Substitutions in a minibinder against a DUF488 domain-containing protein

Target, a DUF488 domain-containing protein (possibly a single domain of it): MNKLSTIGYETDTQAGLIARLRAAEVDVVVDVRAVAASRRAGFSKTLLANSLAAEGIGYLHLRPLGTPKPGRDAARAGRVDEMRAIFEAHLEEPAAQLALAQATELAKDKRVALLCYEDDAACCHRRIVADRIRQTLKCEVADL

Starting minibinder, 84 residues: MSFFEFFYKKYPKSEEAFVKFLRDQVAELEEQIYDKSESSSIGKLIRVVRKSEKEGLSFKELMDELNKALKNDIKDSLEYLKKN

The site centered on a helical stretch of the target, where nonpolar P94, A95, L98 and A101 lay among polar Q97 and Q102, followed by charged E105 and K108. It extended to the strand from G58 to H61 and the loop carrying R63. In the starting design, binder helices 1 and 2 covered the nonpolar patch with F3, F4, F7 and F21. Binder Q32 and Y34 met the strand, while helices 3 and 5 also touched the helical stretch.

All structures and outcomes here were computed by a predictive model, not measured, and real binding may differ. Each mutant was made from and compared with the best design so far, called the reference, which was initially the starting design. Mutated positions always belong to the binder.

1. Q to D at position 32 gave a large predicted loss. In the reference, this helix 2 glutamine lay against target H61 and hydrogen-bonded to its backbone. The mutant could not be placed reliably on the target. Aspartate is shorter, charged and lacks the amide donor, any of which may have suited the strand poorly.

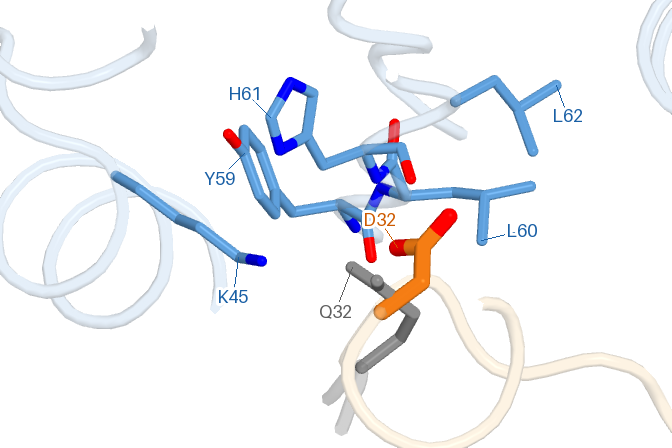
Q to D at position 32, overlaid on the reference pose, with the old side chain gray, the new one orange and target K45, Y59, L60, H61 and L62 blue. Throughout, dashed lines are the polar contacts of just the one model drawn; a bond that most other predictions lack is treated as absent in the text.

2. I to W at position 42 was computed to be strongly unfavorable. The isoleucine, in helix 3, had rested against target Q102. No dependable arrangement of the complex emerged with tryptophan, possibly because the indole was too bulky for that space.

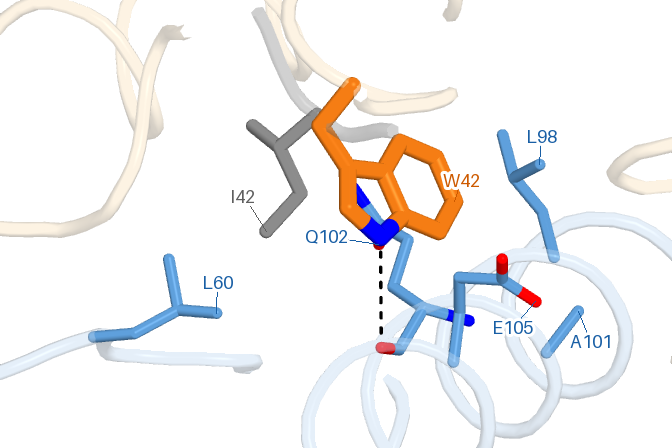
I to W at position 42, with target L60, L98, A101, Q102 and E105.

3. With Q to D at position 32 and D to E at position 73, predicted affinity was much lower. Binder D32 stayed against target H61 and formed a salt bridge with target K45, but lacked the hydrogen bond to the backbone. Loop residue 73, which had grazed target E105 and K108, now grazed only K108. Since D32 alone had caused a large loss, it was probably enough to explain this one.

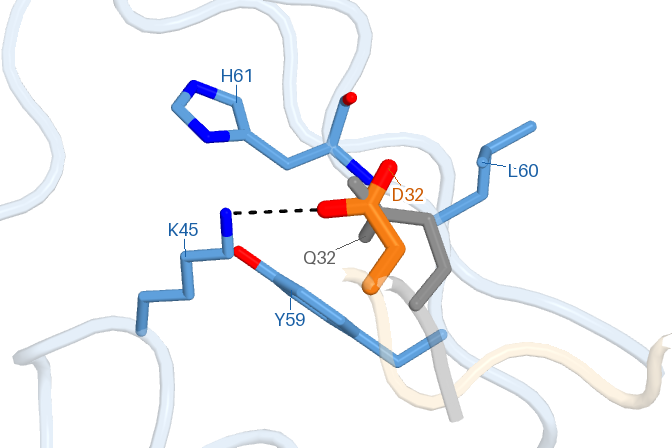
Q to D at position 32, with target K45, Y59, L60 and H61.

4. I to A at position 42 led to a predicted loss. Alanine hardly reached target Q102, on which isoleucine had rested, and binder Y34 lost its contact with target V28. A methyl group was probably too small to maintain the packing of helix 3 against the target.

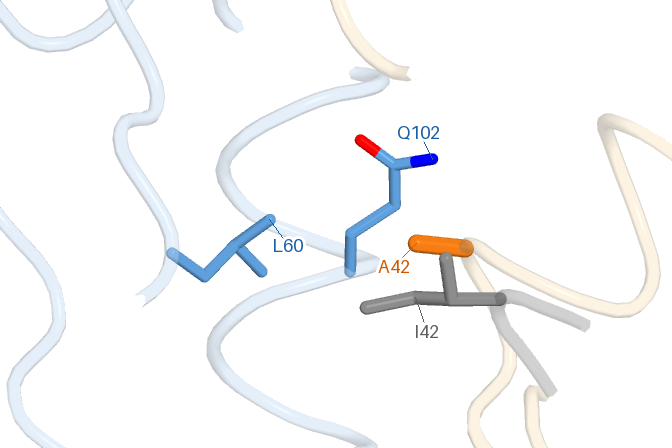
I to A at position 42, beside target L60 and Q102.

5. Combining F to E at position 4 with Q to G at position 32 was computed to be very unfavorable. Binder F4, in helix 1, had covered target L98, and Q32 had engaged target H61; the mutant's placement was too uncertain to assign contacts. A charge beside leucine and a flexible glycine in a helix were both plausible costs, but their effects were not separated.

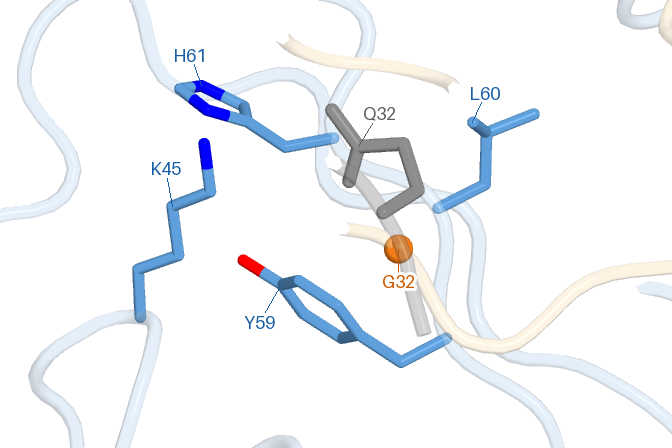
Q to G at position 32, near target K45, Y59, L60 and H61.

6. D to E at position 73 together with L to N at position 81 produced a large predicted loss. The longer E73 pressed against target E105, bringing negative charges together, and binder I74 lost its contact with that residue. In helix 5, N81 only brushed target Q97, where leucine had packed. Repulsion, poorer packing or both may have outweighed a new contact between binder Y80 and target Q135.

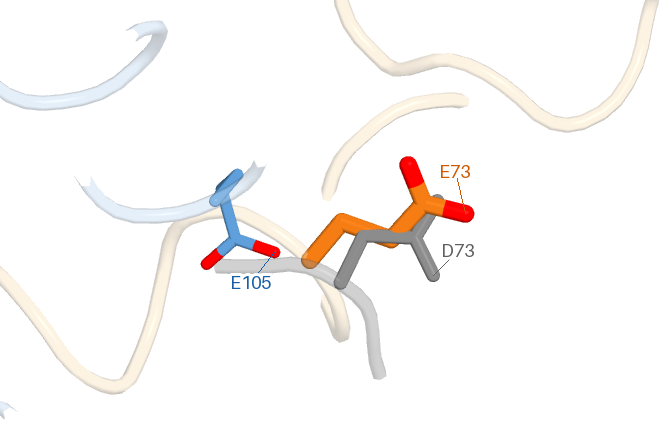
D to E at position 73, beside target E105.

7. For Q to D at position 32 with I to S at position 33, predicted affinity was far lower. Binder D32 kept a hydrogen bond to the backbone of target H61 and paired with target K45. In the following loop, S33 hydrogen-bonded to the backbone of target Y59, a residue isoleucine had only skimmed. Binder E28 and E38 also gained salt bridges, but F3, Y11 and F21 lost interactions with target A101, E92 and P94, respectively. The added polar contacts may have come at the expense of the fit along the target helix.

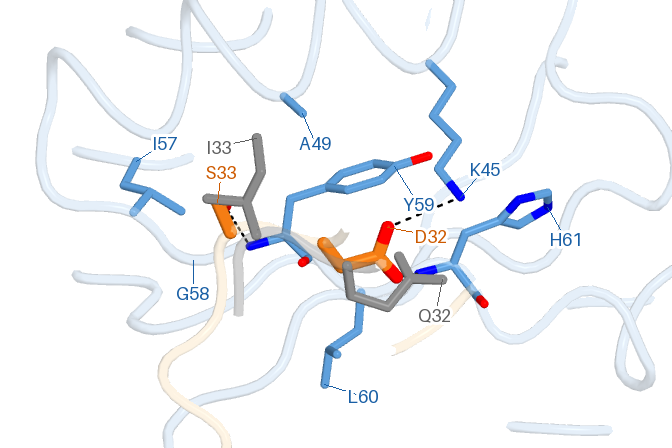
Q to D at position 32 and I to S at position 33, with target K45, A49 and I57 through H61.

8. I to E at position 42 caused a large predicted loss. Isoleucine had supplied a nonpolar surface against target Q102, whereas glutamate yielded no trustworthy model of the complex. The cost of stripping water from a carboxylate at the interface was a plausible reason.

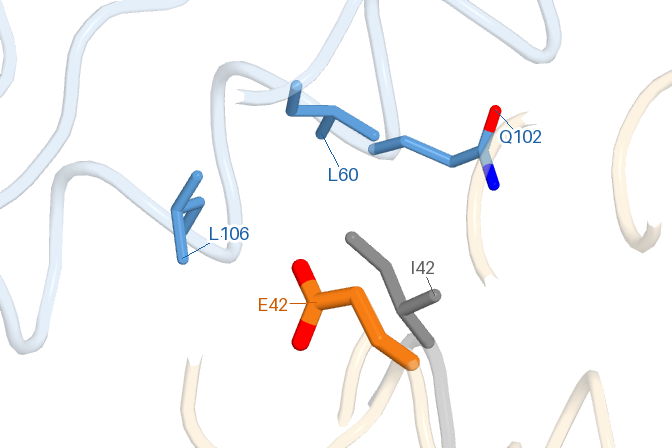
I to E at position 42, with target L60, Q102 and L106.

9. I to D at position 42 was computed to be highly unfavorable. The binder again had no reliable placement, so the fate of the contact with target Q102 could not be read. Taken with tryptophan, alanine and glutamate, this suggested a preference for a medium-sized nonpolar side chain.

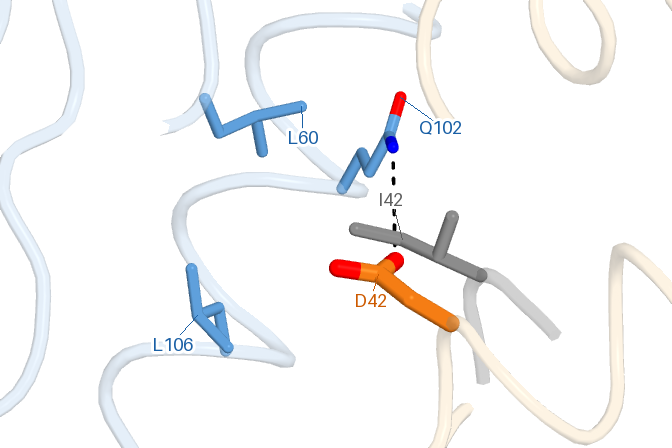
I to D at position 42, with target L60, Q102 and L106.

10. Pairing Q to I at position 32 with I to A at position 42 made predicted affinity much lower. The original residues had contacted target H61 and Q102, respectively, and the mutant's binding mode was unresolved. Alanine alone had cost less in mutant 4, so I32 probably added to the loss, perhaps because its branched side chain cannot hydrogen-bond.

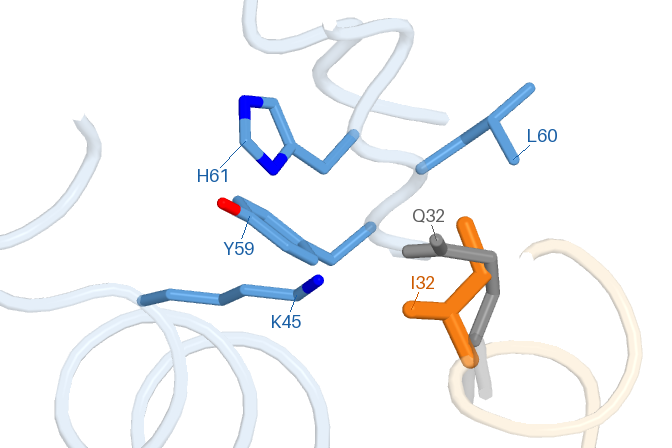
Q to I at position 32, overlaid on the reference pose, with target K45, Y59, L60 and H61.

11. Q to E at position 25 resulted in a large predicted loss. This helix 2 residue exchanged its contact with target L98 for one with target P64. The two side chains are nearly the same size, so the likely difficulty was a negative charge next to the nonpolar patch, although the contacts alone did not explain so great an effect.

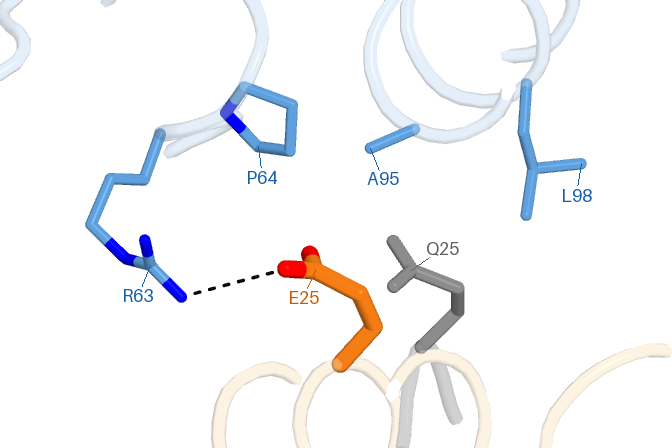
Q to E at position 25, with target R63, P64, A95 and L98.

12. P to F at position 12 gave a predicted gain. The proline, in the loop after helix 1, had made no persistent contact, whereas phenylalanine settled against target P94. Binder Y34 also gained contact with target Y59, and binder D73 a backbone hydrogen bond to target K108. Aromatic rings pack well against proline, and F12 probably extended the cover provided by binder F7, Y11 and F21. This mutant became the reference.

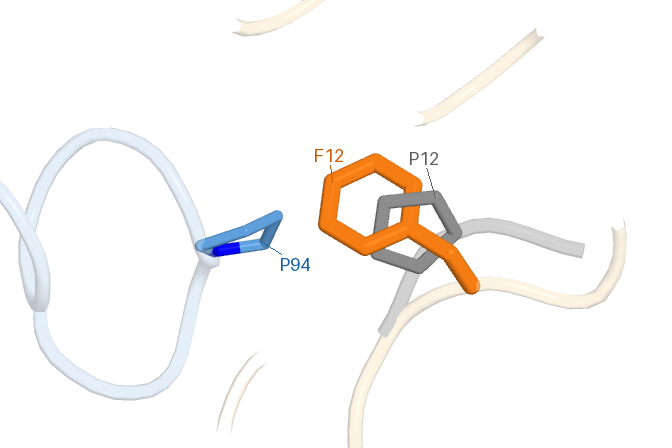
P to F at position 12, beside target P94.

13. S to H at position 77 left predicted affinity essentially unchanged. In helix 5, histidine kept serine's contact with target A101, reached target L100 and hydrogen-bonded to target Q97. Binder Y34 and S41 also gained interactions, but I42 parted from target Q102 and D73 lost its hydrogen bond to target K108. These changes seemed to cancel, and the mutation was not carried forward.

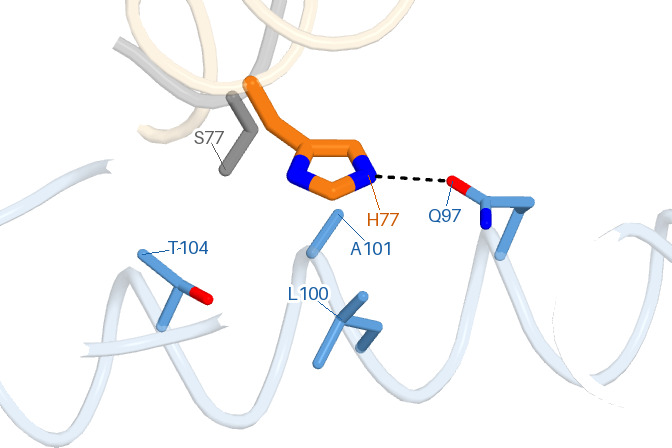
S to H at position 77, with target Q97, L100, A101 and T104.

14. L to M at position 29 plus D to Y at position 73 was computed to be unfavorable. In helix 2, leucine had lightly touched target L60 and L62, while methionine lay against target Q102. Binder Y73 kept the contact with target E105 without aspartate's repulsion, but the backbone hydrogen bond to target K108 disappeared, as did the packing of binder D76 on that lysine. A looser fit there may explain the loss, which could not be assigned to either mutation.

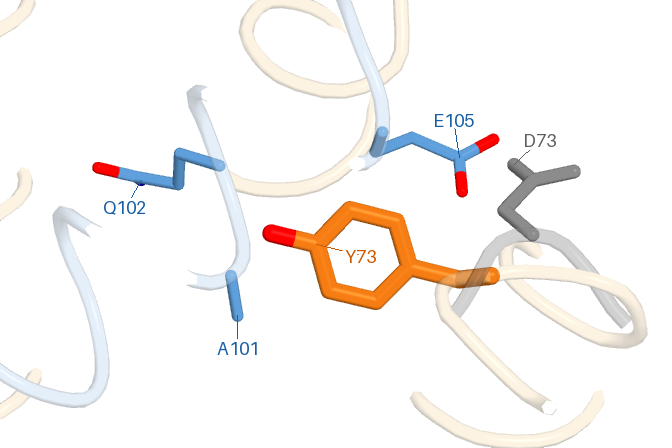
D to Y at position 73, with target A101, Q102 and E105.

15. With Y to W at position 11 and Q to R at position 32, predicted affinity was lower. In helix 1, tryptophan preserved tyrosine's hydrogen bond to the backbone of target E92 and its contacts with target P94 and Q97. Arginine still touched target H61 but lost the hydrogen bond there, and brought a positive charge near target K45 and R63. Repulsion was a plausible cause, though neither mutation was tested alone, and binder F4 and Y80 also lost packing against target L98 and R132.

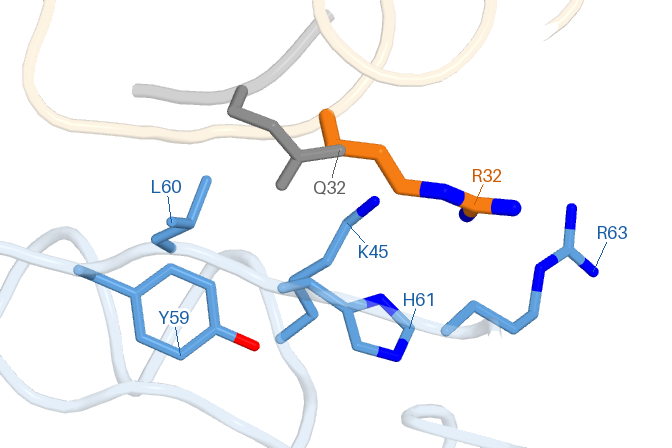
Q to R at position 32, with target K45, Y59, L60, H61 and R63.

16. Y to N at position 11 combined with S to I at position 77 brought a predicted loss. Asparagine retained the contact with target P94 but not tyrosine's interactions with target E92 and Q97. Binder I77 reached target E105 as well as A101, while binder I74 and F4 lost contact with target E105 and L98, respectively. Removal of the aromatic ring, crowding of I74 or both may have been responsible.

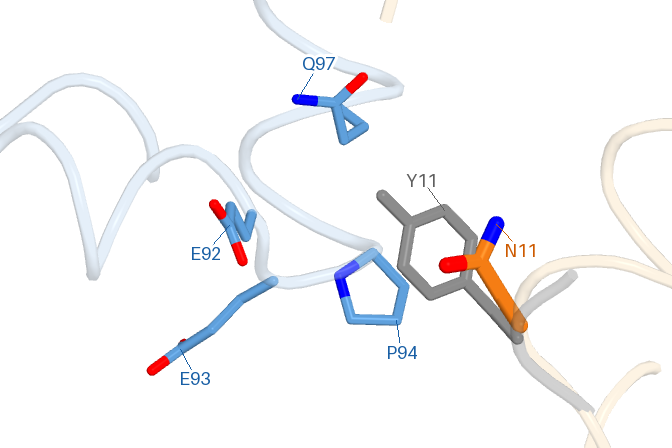
Y to N at position 11, with target E92, E93, P94 and Q97.

17. D to F at position 35 together with I to F at position 74 was computed to be favorable. Both positions lay in loops. Where aspartate had made no lasting contact, F35 lay against target V28, G58, Y59 and L106. Binder F74 kept isoleucine's contact with target E105, added a backbone hydrogen bond to it and spread onto target A101 and Q102. Meanwhile, the side chain of binder Q32 switched its hydrogen bond from the backbone of target H61 to target K45. Greater burial of nonpolar surface probably underlay the gain, though the share of each ring was unknown. Both mutations were kept.

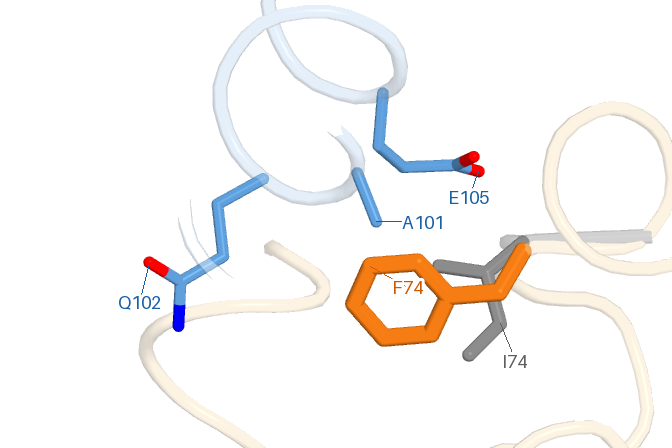
I to F at position 74, with target A101, Q102 and E105.

Mutant 17 was the best design overall, carrying P to F at position 12, D to F at position 35 and I to F at position 74. Its predicted affinity was much higher than that of the starting design, and its interface was modelled with confidence.

Final sequence: MSFFEFFYKKYFKSEEAFVKFLRDQVAELEEQIYFKSESSSIGKLIRVVRKSEKEGLSFKELMDELNKALKNDFKDSLEYLKKN

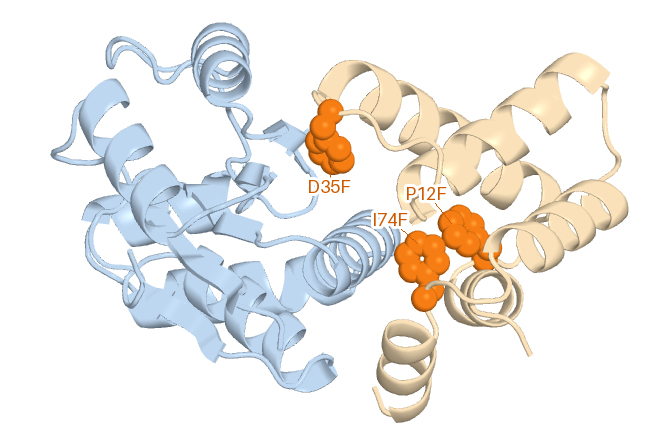
The whole final complex, with the target pale blue, the binder pale orange and side chains that differ from the start as orange spheres.

The predictions favored broad aromatic cover of the target's helical patch from P94 to A101, supplied by binder F3, F4, F7, Y11, F12 and F21. They also favored the loop pair F35 and F74, which covered the surface around target V28 and L106 and the helix from target A101 to E105. Of the added rings, only F12 was tested alone. Around this core, binder E28 and D76 formed salt bridges with target R63 and K108, binder Y34 paired with the backbone of target Y59, and binder Y80 hydrogen-bonded to target R132, although these positions were never varied.

Among the residues compared, the predictions preferred medium-sized, nonpolar isoleucine at position 42, against target Q102, and neutral glutamine at positions 25 and 32, against target L98 and H61. They argued against acidic residues at any of these positions, and against a very small or very bulky side chain at 42. Less certainly, since the evidence came from paired mutations, they disfavored giving up binder F4, Y11 or L81 for polar residues, placing a positive charge near target K45 and R63, or extending a negative one toward target E105. Additional hydrogen bonds and salt bridges brought no predicted gain when packing along the target helix was lost in exchange.